# Reading an antibody interface on a carrier domain, round by round

## The target surface and the starting interface

The surface the binder covers is a mixed patch of helix and loop on a carrier domain-containing protein from Saccharothrix. An exposed tryptophan sits near the middle, with acidic, polar and histidine side chains around it. The binder is an antibody Fv, so two chains, VH and VL, share that patch. Every structure and every outcome here was computed, not measured, and any of the predicted binding effects may turn out to be mistaken.

Target sequence: MSSAKAVVGSILTGEFRIRPEDMKPGATLADLNIDSLTVVELIEAVGQELGVRISEHEVTQWHTIPDLVATVEAKLAQRSAEPGR

Starting binder: VH: DVQLQESGPSLVKPSQTLSLTCSVTGDSVTSGARSWIRKFPGNRLEYMGYVNTSGSTTYNPSLKSRISITRDTSKNQYYLDLNSVTTEDTATYYCANGPFEYWGQGTLVTVSA VL: DIVLTQSPATLSVTPGNSVSLSCRASQSVGSNVHWYQQKSHESPRLLIKYATQRESGIPSRFSGSGSGTDFTLSINSVETEDFGMYFCQQLSNASVTFGGGTKLEIK

Predicted starting complex, target first:
């Protein structure tokens, strides 16, 4: 839980240069200037770091950061239940 | 308490520019993306576009050459300009936040000679 | 463009009975469908996010289901305050579109 949130937060503030003060729970990725193209880059970066695959219909510019974290957490739980990932 | 309120003319002549204001209270206009949506007679809703926190805009392609969304941070307002209107632009216009959780009360704009 | 087709256009129901409203997308949208209620002279009210997630403050008699192309809003034991228009909305990266609406009216 905290590791997924921490990794997502680190990628957003580091690679995507989002200011921590702008990362409000109700803000969508679009609110953070992460458009449809940038969303693909974001989910690829998060997926690579955590060893999960996130599709572009699972996370869109209309999702919030908590939504993204919840999606990542679900993917990690699924990976733990499926040996050989 | 976040509130959005549309204001502007209720009647616009064909070929003119429809200009509306959304006043934001209880939040900064720059704290999230700000959208415009309209509802035509017959209950059809159309997403028009947004301005994001950096001031960049994204528009519905069906409106791309006619629409402009801007903001004034000192007045905590954002705006819709729709150029070259016809009677088919008659609708109730709503402002809303990016995730469409908060909507203004709506303002009816009639385009008529 | 992604077209959302809502059915039926009008649904008459006696208070206390349950109903289901359909929203069908022209192509898969995953779970990226929201549901709204709009009563006369009011703005739309968000009921359900992402097909199944009830918004805070929305009564538990409202529920959503579906994924891909077929989505359902269910209202158990309809109350008189529930009458009005219901819209589905899809939110993809490429576009945002709305269904044509279902009018829920007293039988």
């Amino acid at each position: 839980m905290s590791s997924a949130k921490a990794v997502v937060g680190s990628i957003l503030t580091g690679e995507f240069r989002i200011r921590p003060e702008d990362m409000k729970p109700g803000a969508t990725l679009a609110d953070l200037n992460i458009d449809s193209l940038t969303v693909v880059e974001l989910i690829e970066a998060v997926g690579q770091e955590l060893g999960v695959r996130i599709s572009e219909h699972e996370v869109t510019q209309w999702h919030t950061i908590p939504d993204l974290v919840a999606t990542v957490e679900a993917k990690l739980a699924q990976r733990s239940a499926e040996p050989g990932r | 308490d976040v509130q959005l309120q549309e204001s502007g003319p209720s009647l616009v002549k064909p070929s003119q520019t429809l200009s509306l204001t959304c006043s934001v209270t209880g939040d900064s206009v720059t704290s999230g993306a700000r959208s415009w949506i309209r509802k035509f007679p017959g209950n059809r809703l159309e997403y028009m576009g947004y301005v994001n926190t950096s001031g960049s805009t994204t528009y519905n392609p069906s409106l791309k050459s006619r629409i402009s969304i801007t903001r004034d941070t000192s007045k905590n307002q954002y705006y819709l300009d729709l150029n070259s209107v016809t009677t088919e632009d008659t609708a109730t216009y709503y402002c809303a936040n990016g995730p469409f959780e908060y909507w203004g009360q709506g303002t009816l704009v009639t385009v008529s000679a | 463009d992604i077209v959302l087709t809502q059915s039926p256009a009008t649904l008459s129901v006696t208070p206390g009975n349950s109903v289901s409203l359909s929203c069908r997308a022209s192509q898969s949208v995953g779970s990226n469908v929201h549901w709204y209620q709009q009563k006369s002279h009011e703005s739309p009210r968000l009921l359900i996010k992402y097909a199944t997630q009830r918004e805070s403050g929305i009564p538990s008699r409202f529920s959503g289901s579906g994924s891909g192309t077929d989505f359902t809003l269910s209202i158990n034991s309809v109350e008189t305050e529930d009458f009005g228009m219901y819209f589905c909305q899809q939110l993809s990266n490429a576009s945002v579109t709305f269904g044509g609406g279902t009018k829920l009216e007293i039988k």

Binder residues are numbered straight along each chain, not by an antibody scheme.

In the starting model, the target's Trp62 was the shared centre. VH Tyr50 and Phe100 lay against it, as did VL Leu91 and Val96. VL Tyr50 hydrogen-bonded through its side chain to the Trp62 backbone and rested on the target's His63, while the backbone of VL Ser92 also bonded to Trp62.

Around that centre, the VH Ala33 backbone bonded to the target's Asp31, and the VH Thr53 side chain bonded to the Asp31 backbone. VH Asn52 reached the target's Asn33, VH Tyr50 bonded to Gln61, and VH Pro99 sat against Thr28. On the VL side, Asn32 bonded to the His57 backbone, and Asn93 lay against Ser36 and Thr60 while bonding to Gln61.

## Where both chains meet Trp62

The first round paired VH A33P with VL V96I, in CDR-H1 and CDR-L3. Together they were expected to hurt, plainly though not drastically, so the starting binder stayed the working design. Pro33 rested against the target's Thr28 and Asp31, but the backbone hydrogen bond from position 33 to Asp31 was gone. That fits a simple property of proline: within a chain, its backbone nitrogen has no hydrogen to donate. Ile96 still lay against Trp62, and VL Tyr50 picked up contacts with the target's Asp67. The two mutations were not separated, so the blame can't be assigned to either.

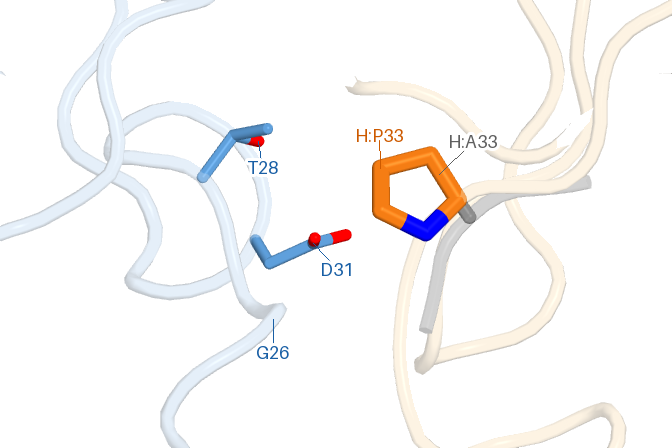
Close-up of VH A33P, with the old side chain in gray, the new one in orange and the target's Gly26, Thr28 and Asp31 in blue. In every panel, a dashed line is a polar contact in that particular model; the discussion ignores those that don't recur across predictions.

The next round combined VH S54R/G98D with VL Y50E. It was expected to hurt badly, and the working design did not change. Before the mutations, VH Ser54 only grazed the target's Asn33 and VH Gly98 only grazed Trp62, whereas VL Tyr50 was a real contact on Trp62 and His63. The model of the variant was too uncertain to say where the new side chains went. One plausible cost is the exchange of an aromatic ring for a charged Glu50 beside Trp62, but the trio gives no way to isolate it.

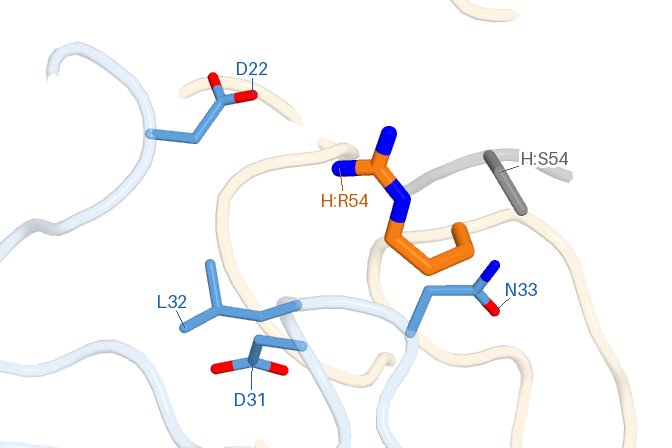
Close-up of VH S54R, with the target's Asp22, Asp31, Leu32 and Asn33.

Then came VH P99N with VL G30L/L91I, touching CDR-H3, CDR-L1 and CDR-L3. This set, too, was expected to hurt by a wide margin, and it was not carried forward. In the working design, VH Pro99 sat on the target's Thr28, VL Gly30 lightly met His57, and VL Leu91 covered part of Trp62. No trustworthy placement was available for the replacements. Leucine and isoleucine are both greasy and similar in size, so lost hydrophobicity at position 91 is an unlikely explanation; the contacts do not settle which mutation mattered.

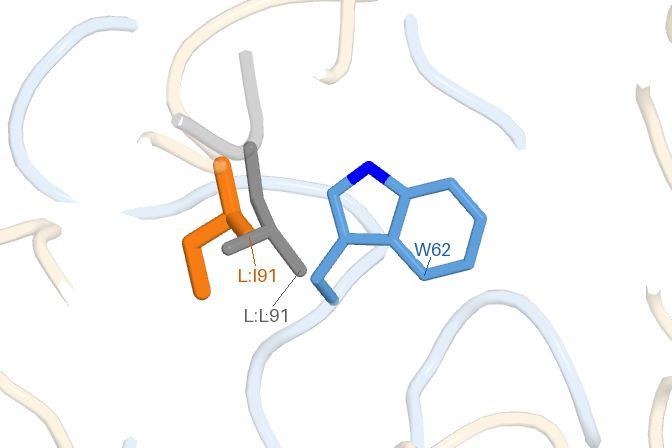
Close-up of VL L91I, with the target's Trp62.

## CDR-H1 beside Asp31, CDR-L3 on Trp62

VH G32R/R34W changed two nearby CDR-H1 positions. The pair was expected to help, by a clear margin, and both mutations entered the working design. The contacts explain little of this. Gly32 had lightly touched the target's Asp31, and Arg32 did no more than that in the new model; neither Arg34 nor Trp34 held a lasting contact with the target. A positive arginine near a negative aspartate is a favourable pairing in principle, which may have contributed. Since the mutations arrived together, Trp34 could equally have mattered by some route the contacts don't show.

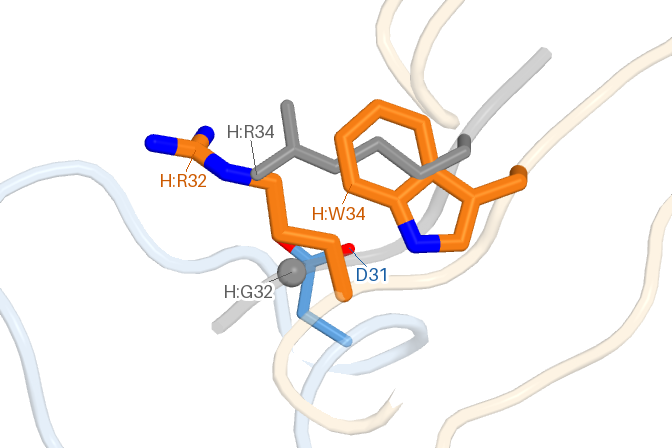
Close-up of VH G32R/R34W, with the target's Asp31.

VL L91W was tried alone on that improved background. It was expected to hurt badly, so Leu91 stayed. Here the large aromatic side chain did lie against the target's Trp62, just as leucine had. What changed was the surroundings: VH Tyr50 lost its hydrogen bond to Gln61, and the backbones of VL Ser92 and Asn93 lost theirs to Trp62 and Gln61. VL Tyr50 gained contact with Asp67, which evidently did not compensate in the prediction. The likely reading is that tryptophan was too bulky for this spot and disturbed its neighbours.

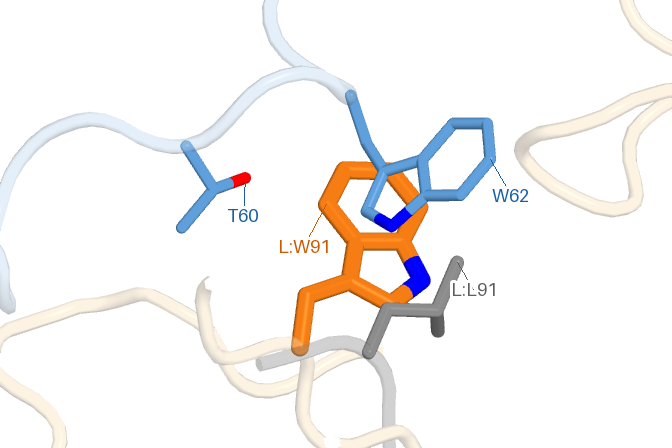
Close-up of VL L91W, with the target's Thr60 and Trp62.

The following round joined VH N52Q with VL Y50V/L91R. It was expected to hurt severely, leaving the working design as it was. VH Asn52 had been hydrogen-bonded to the target's Asn33, VL Tyr50 had covered His63 and bonded to the Trp62 backbone, and VL Leu91 had lain on Trp62. The new arrangement could not be read with confidence. Valine cannot make a side-chain hydrogen bond as tyrosine can, and arginine brings charge to a place where leucine was greasy; either could be costly. Gln52 keeps the amide but is longer, and its own effect remains unknown.

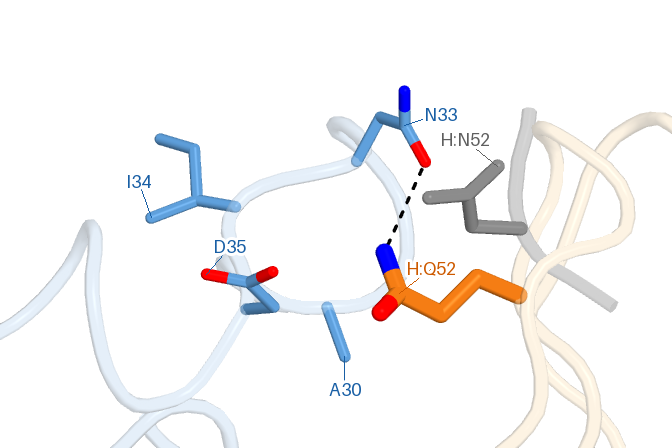
Close-up of VH N52Q, with the target's Ala30, Asn33, Ile34 and Asp35.

## The Asp31 and His57 edges

VH T53Q with VL G30S/N93H spread its mutations over three loops. The combination was expected to hurt, to a moderate degree, and was set aside. Gln53 still touched the target's Asp31 but no longer made Thr53's side-chain bond to the Asp31 backbone. VL Ser30 settled against His57, a fuller contact than glycine had made. VL His93 kept the backbone bond to Gln61 and touched Ser36, Glu56 and Thr60, yet Asn93's side-chain bonds to the backbones of Ser36 and Gln61 disappeared. VH Tyr50 also lost its bond to Gln61 while gaining contact with Ala30. The loss of several polar links probably outweighed the added surface, though no single mutation can be held responsible.

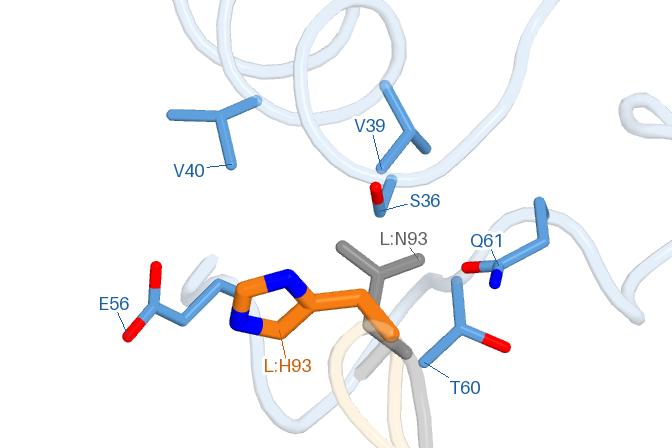
Close-up of VL N93H, with the target's Ser36, Val39, Val40, Glu56, Thr60 and Gln61.

VH T53D then tested position 53 on its own. It was expected neither to help nor to hurt noticeably, and the working design kept Thr53. Asp53 gave up the bond to the Asp31 backbone and only skimmed the target's Asp31, Leu32 and Asn33. Placing one negative side chain near another might have seemed risky, but the predicted effect was neutral. The inference is that Thr53's hydrogen bond contributed little in this setting.

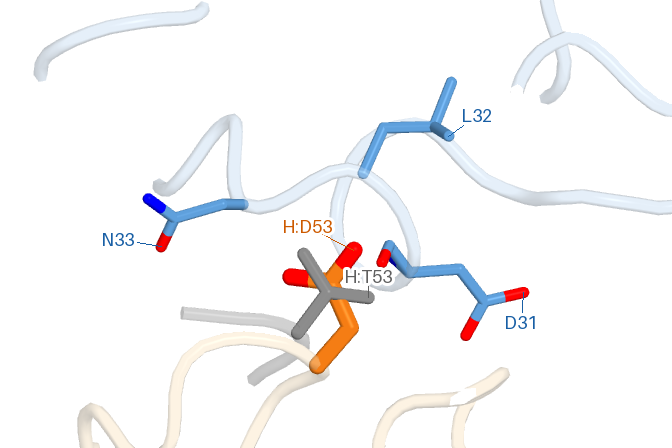
Close-up of VH T53D, with the target's Asp31, Leu32 and Asn33.

## The VH side: CDR-H1 and CDR-H2

VH R32N/Y50H altered one residue in each of these loops. The pair was expected to hurt strongly, so Arg32 and Tyr50 both remained. Asn32, like Arg32, made only slight contact with the target's Asp31. The larger visible change was at position 50: His50 still lay on Trp62 but lost tyrosine's hydrogen bond to Gln61 and its contact with that residue. The backbone bond from VL Asn93 to Gln61 vanished as well, while VL Tyr50 gained contacts with Asp67. Histidine's smaller ring probably filled this position less well, although the loss of Arg32's charge may also have counted.

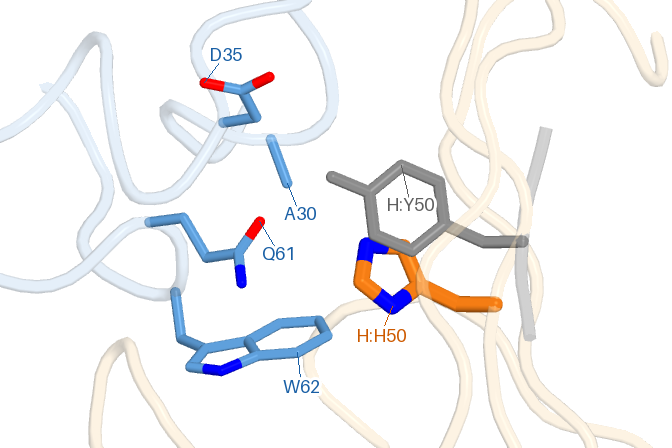
Close-up of VH Y50H, with the target's Ala30, Asp35, Gln61 and Trp62.

VH A33V returned to the CDR-H1 position where proline had been tried. By itself it was expected to help, clearly, and Val33 joined the working design. It preserved the backbone hydrogen bond to the target's Asp31 and added side-chain contact with Ala30 and Trp62. The bond from VH Thr53 to the Asp31 backbone and the contact between VL Val96 and Trp62 were lost, but the net prediction was still favourable. A modest gain in greasy surface, with the backbone bond intact, is the likeliest reason.

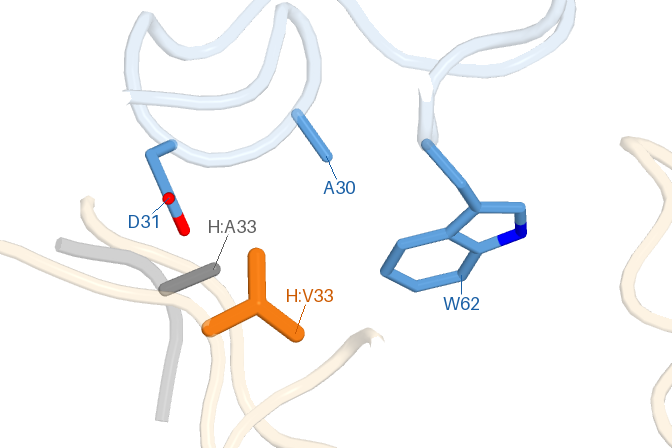
Close-up of VH A33V, with the target's Ala30, Asp31 and Trp62.

VH S54R/E101D came next, giving position 54 a second look. The pair was expected to make no real difference, and it was not adopted. Arg54 now rested against the target's Asn33, where Ser54 had only brushed it. VH Thr53 formed a hydrogen bond to Asn33, and VL Val96 was again in contact with Trp62. Neither Glu101 nor Asp101 had a durable contact with the target. These extra contacts brought no predicted gain, and nothing in the model explains why; one mutation could also have masked the other.

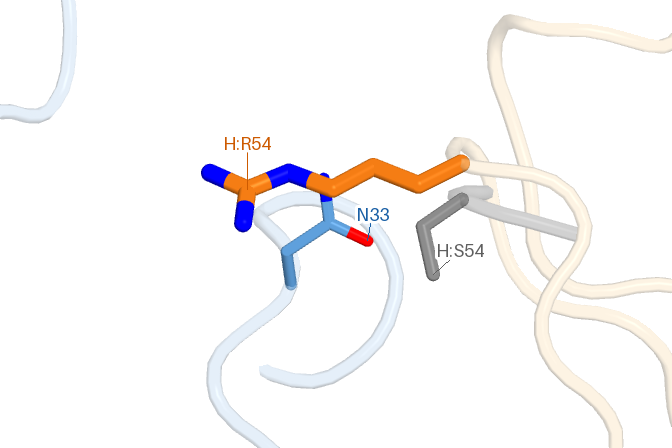
Close-up of VH S54R, with the target's Asn33.

## The VL side, with CDR-H1 and CDR-H2 in play

VH Y50F/G98E was combined with VL Y50L. The set was expected to hurt greatly, and none of it was kept. VH Tyr50 had been lying on the target's Trp62, VH Gly98 had been close by, and VL Tyr50 had been bonded to the Trp62 backbone and resting on His63. The resulting pose was too doubtful to interpret. Both position-50 mutations remove a tyrosine hydroxyl, and the VL one removes the aromatic ring too, so a loss of polar and aromatic contacts is a reasonable suspicion, not a demonstrated cause.

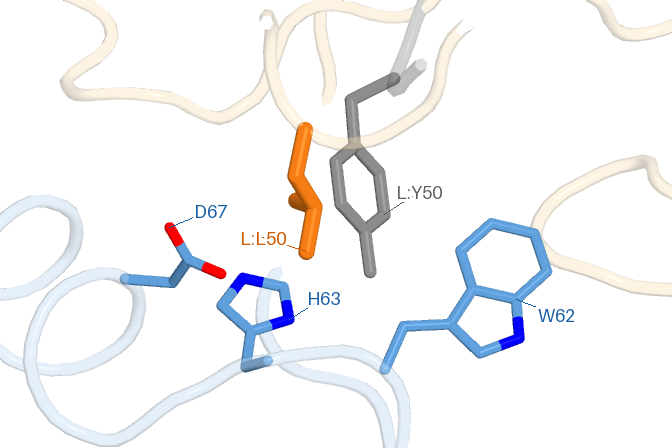
Close-up of VL Y50L, with the target's Trp62, His63 and Asp67.

VL G30D addressed CDR-L1 alone. It was expected to leave binding essentially unchanged, so Gly30 stayed. Asp30 made fuller contact with the target's His57 than glycine had. An acidic side chain beside a histidine can be favourable if the histidine is protonated, but no benefit was predicted. This edge seems tolerant, and more contact there did not mean a better design.

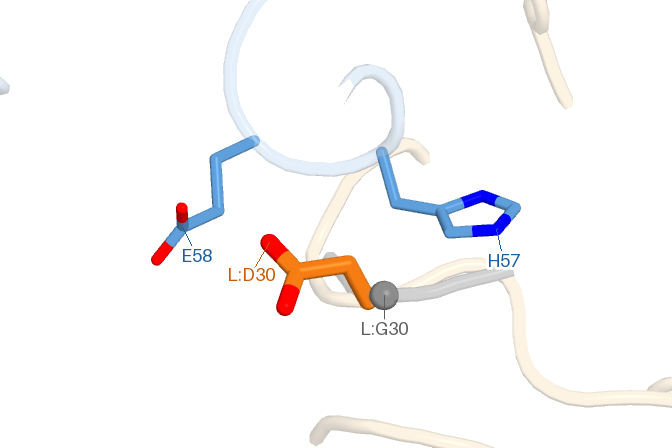
Close-up of VL G30D, with the target's His57 and Glu58.

VL G30S/L91G/S92D placed three mutations in the light chain. Together they were expected to hurt badly, and the working design held. Gly91 and Asp92 merely skirted the target's Thr60 and Trp62, replacing Leu91's cover and Ser92's backbone bond. The backbone bond from VL Asn93 to Gln61 was also lost. New polar links did appear, including a salt bridge from VL Lys49 to Asp67 and hydrogen bonds from VL Tyr50 to His63. They did not rescue the prediction. Glycine has no side chain with which to cover Trp62, a likely part of the cost.

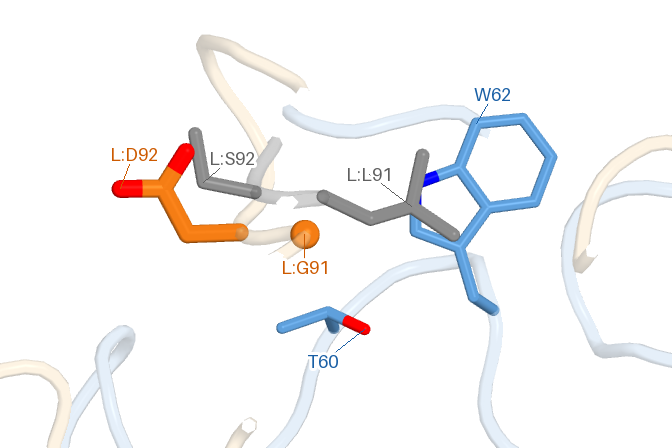
Close-up of VL L91G/S92D, with the target's Thr60 and Trp62.

VH S31T was joined to VL Y50W/S92G. The trio was expected to help, again by a clear margin, and all three mutations were carried forward. VL Trp50 gave up tyrosine's side-chain bond to the Trp62 backbone but lay against both Trp62 and His63. Gly92 retained the backbone bond to Trp62, which needs no side chain. VH Thr31 stayed on the fringe, near Lys24 and Asp31, and VL Val96 regained its contact with Trp62. The broader aromatic surface of Trp50 is a plausible source of the gain, but its share was not isolated.

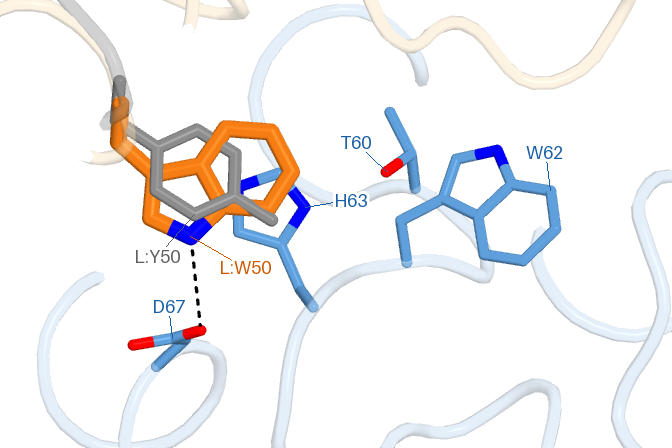
Close-up of VL Y50W, with the target's Thr60, Trp62, His63 and Asp67.

VL W50S/L91V/N93S trimmed three side chains on this new background. The result was expected to hurt severely, and all three original residues stayed. Ser50 had no lasting contact with the target, whereas Trp50 had covered Trp62 and His63. Val91 still touched Trp62. Ser93 kept the backbone bond to Gln61 but lost Asn93's side-chain bond and its contacts with Ser36 and Thr60, and VL Val96 came away from Trp62. Smaller side chains probably left too much of the surface uncovered, with the individual costs unresolved.

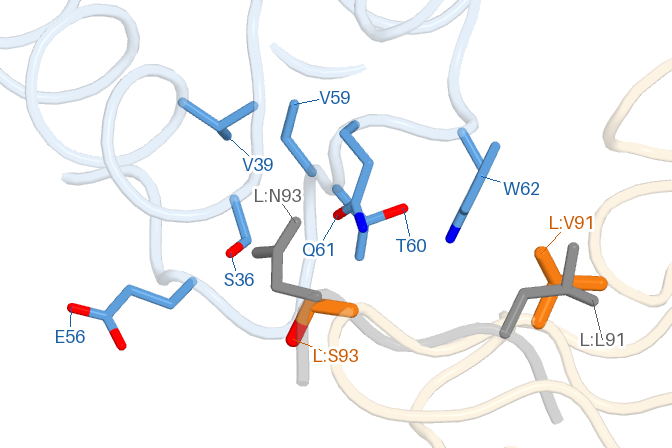
Close-up of VL L91V/N93S, with the target's Ser36, Val39, Glu56, Val59, Thr60, Gln61 and Trp62.

VL L91T isolated position 91 once more. It was expected to hurt, plainly but less than the tryptophan had, and Leu91 was retained. Thr91 still lay on the target's Trp62. VH Arg32 even formed a salt bridge with Asp31, while VH Pro99 shifted its contact from Thr28 to Trp62. Threonine is smaller and more polar than leucine, which probably makes it a poorer partner for a tryptophan surface.

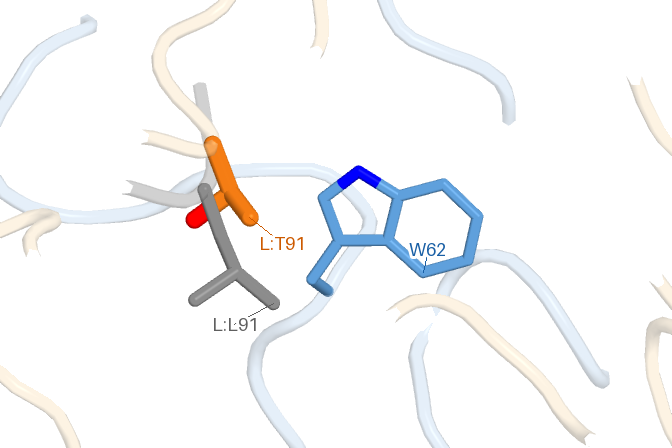
Close-up of VL L91T, with the target's Trp62.

The best design overall was therefore the one carrying VH S31T/G32R/A33V/R34W and VL Y50W/S92G. Its predicted binding was far better than that of the starting binder.

Final binder: VH: DVQLQESGPSLVKPSQTLSLTCSVTGDSVTTRVWSWIRKFPGNRLEYMGYVNTSGSTTYNPSLKSRISITRDTSKNQYYLDLNSVTTEDTATYYCANGPFEYWGQGTLVTVSA VL: DIVLTQSPATLSVTPGNSVSLSCRASQSVGSNVHWYQQKSHESPRLLIKWATQRESGIPSRFSGSGSGTDFTLSINSVETEDFGMYFCQQLGNASVTFGGGTKLEIK

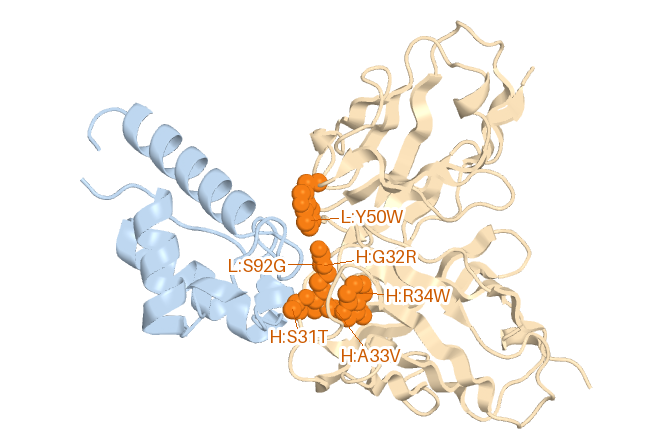
The whole final complex, with the target in pale blue, the binder in pale orange, and the side chains that differ from the start as orange spheres.

## What this target wants from a binder

The predictions favor a snug, largely greasy and aromatic cover over the target's Trp62, held in place by polar bonds around its rim. VL Leu91 is the clearest example: tryptophan and threonine each looked worse alone, and every combination that replaced this leucine also fared worse. A medium-sized, greasy side chain is the safest choice there, with leucine itself favored over its close relatives, which were only tested in groups.

At VL position 50, a broad aromatic residue looks best. Tryptophan appeared in a favourable trio, while glutamate, valine, leucine and serine all appeared in strongly unfavourable sets. VH Tyr50 also deserves to be kept, for its ring on Trp62 and its possible bond to Gln61, although histidine and phenylalanine were only tested alongside other mutations.

At VH position 33, valine is favored, probably because it adds greasy contact and keeps the backbone bond to Asp31; proline lost that bond and is best avoided, though it was tested only in a pair. Arg32 suits the acidic neighbourhood, but its benefit was never separated from that of Trp34. VL Asn93 is worth preserving for its polar links to Gln61 and its contact with Ser36 and Thr60, with the caution that its replacements also came in groups. VL position 92 can apparently be glycine, provided the backbone bond to Trp62 survives.

The edges are more forgiving. VH Thr53 to aspartate and VL Gly30 to aspartate changed little, and extra contact from VH Arg54 brought no clear gain. The predictions favor spending effort on the fit around Trp62 first, and treating a new contact at the rim as a possibility to test, not as an improvement in itself.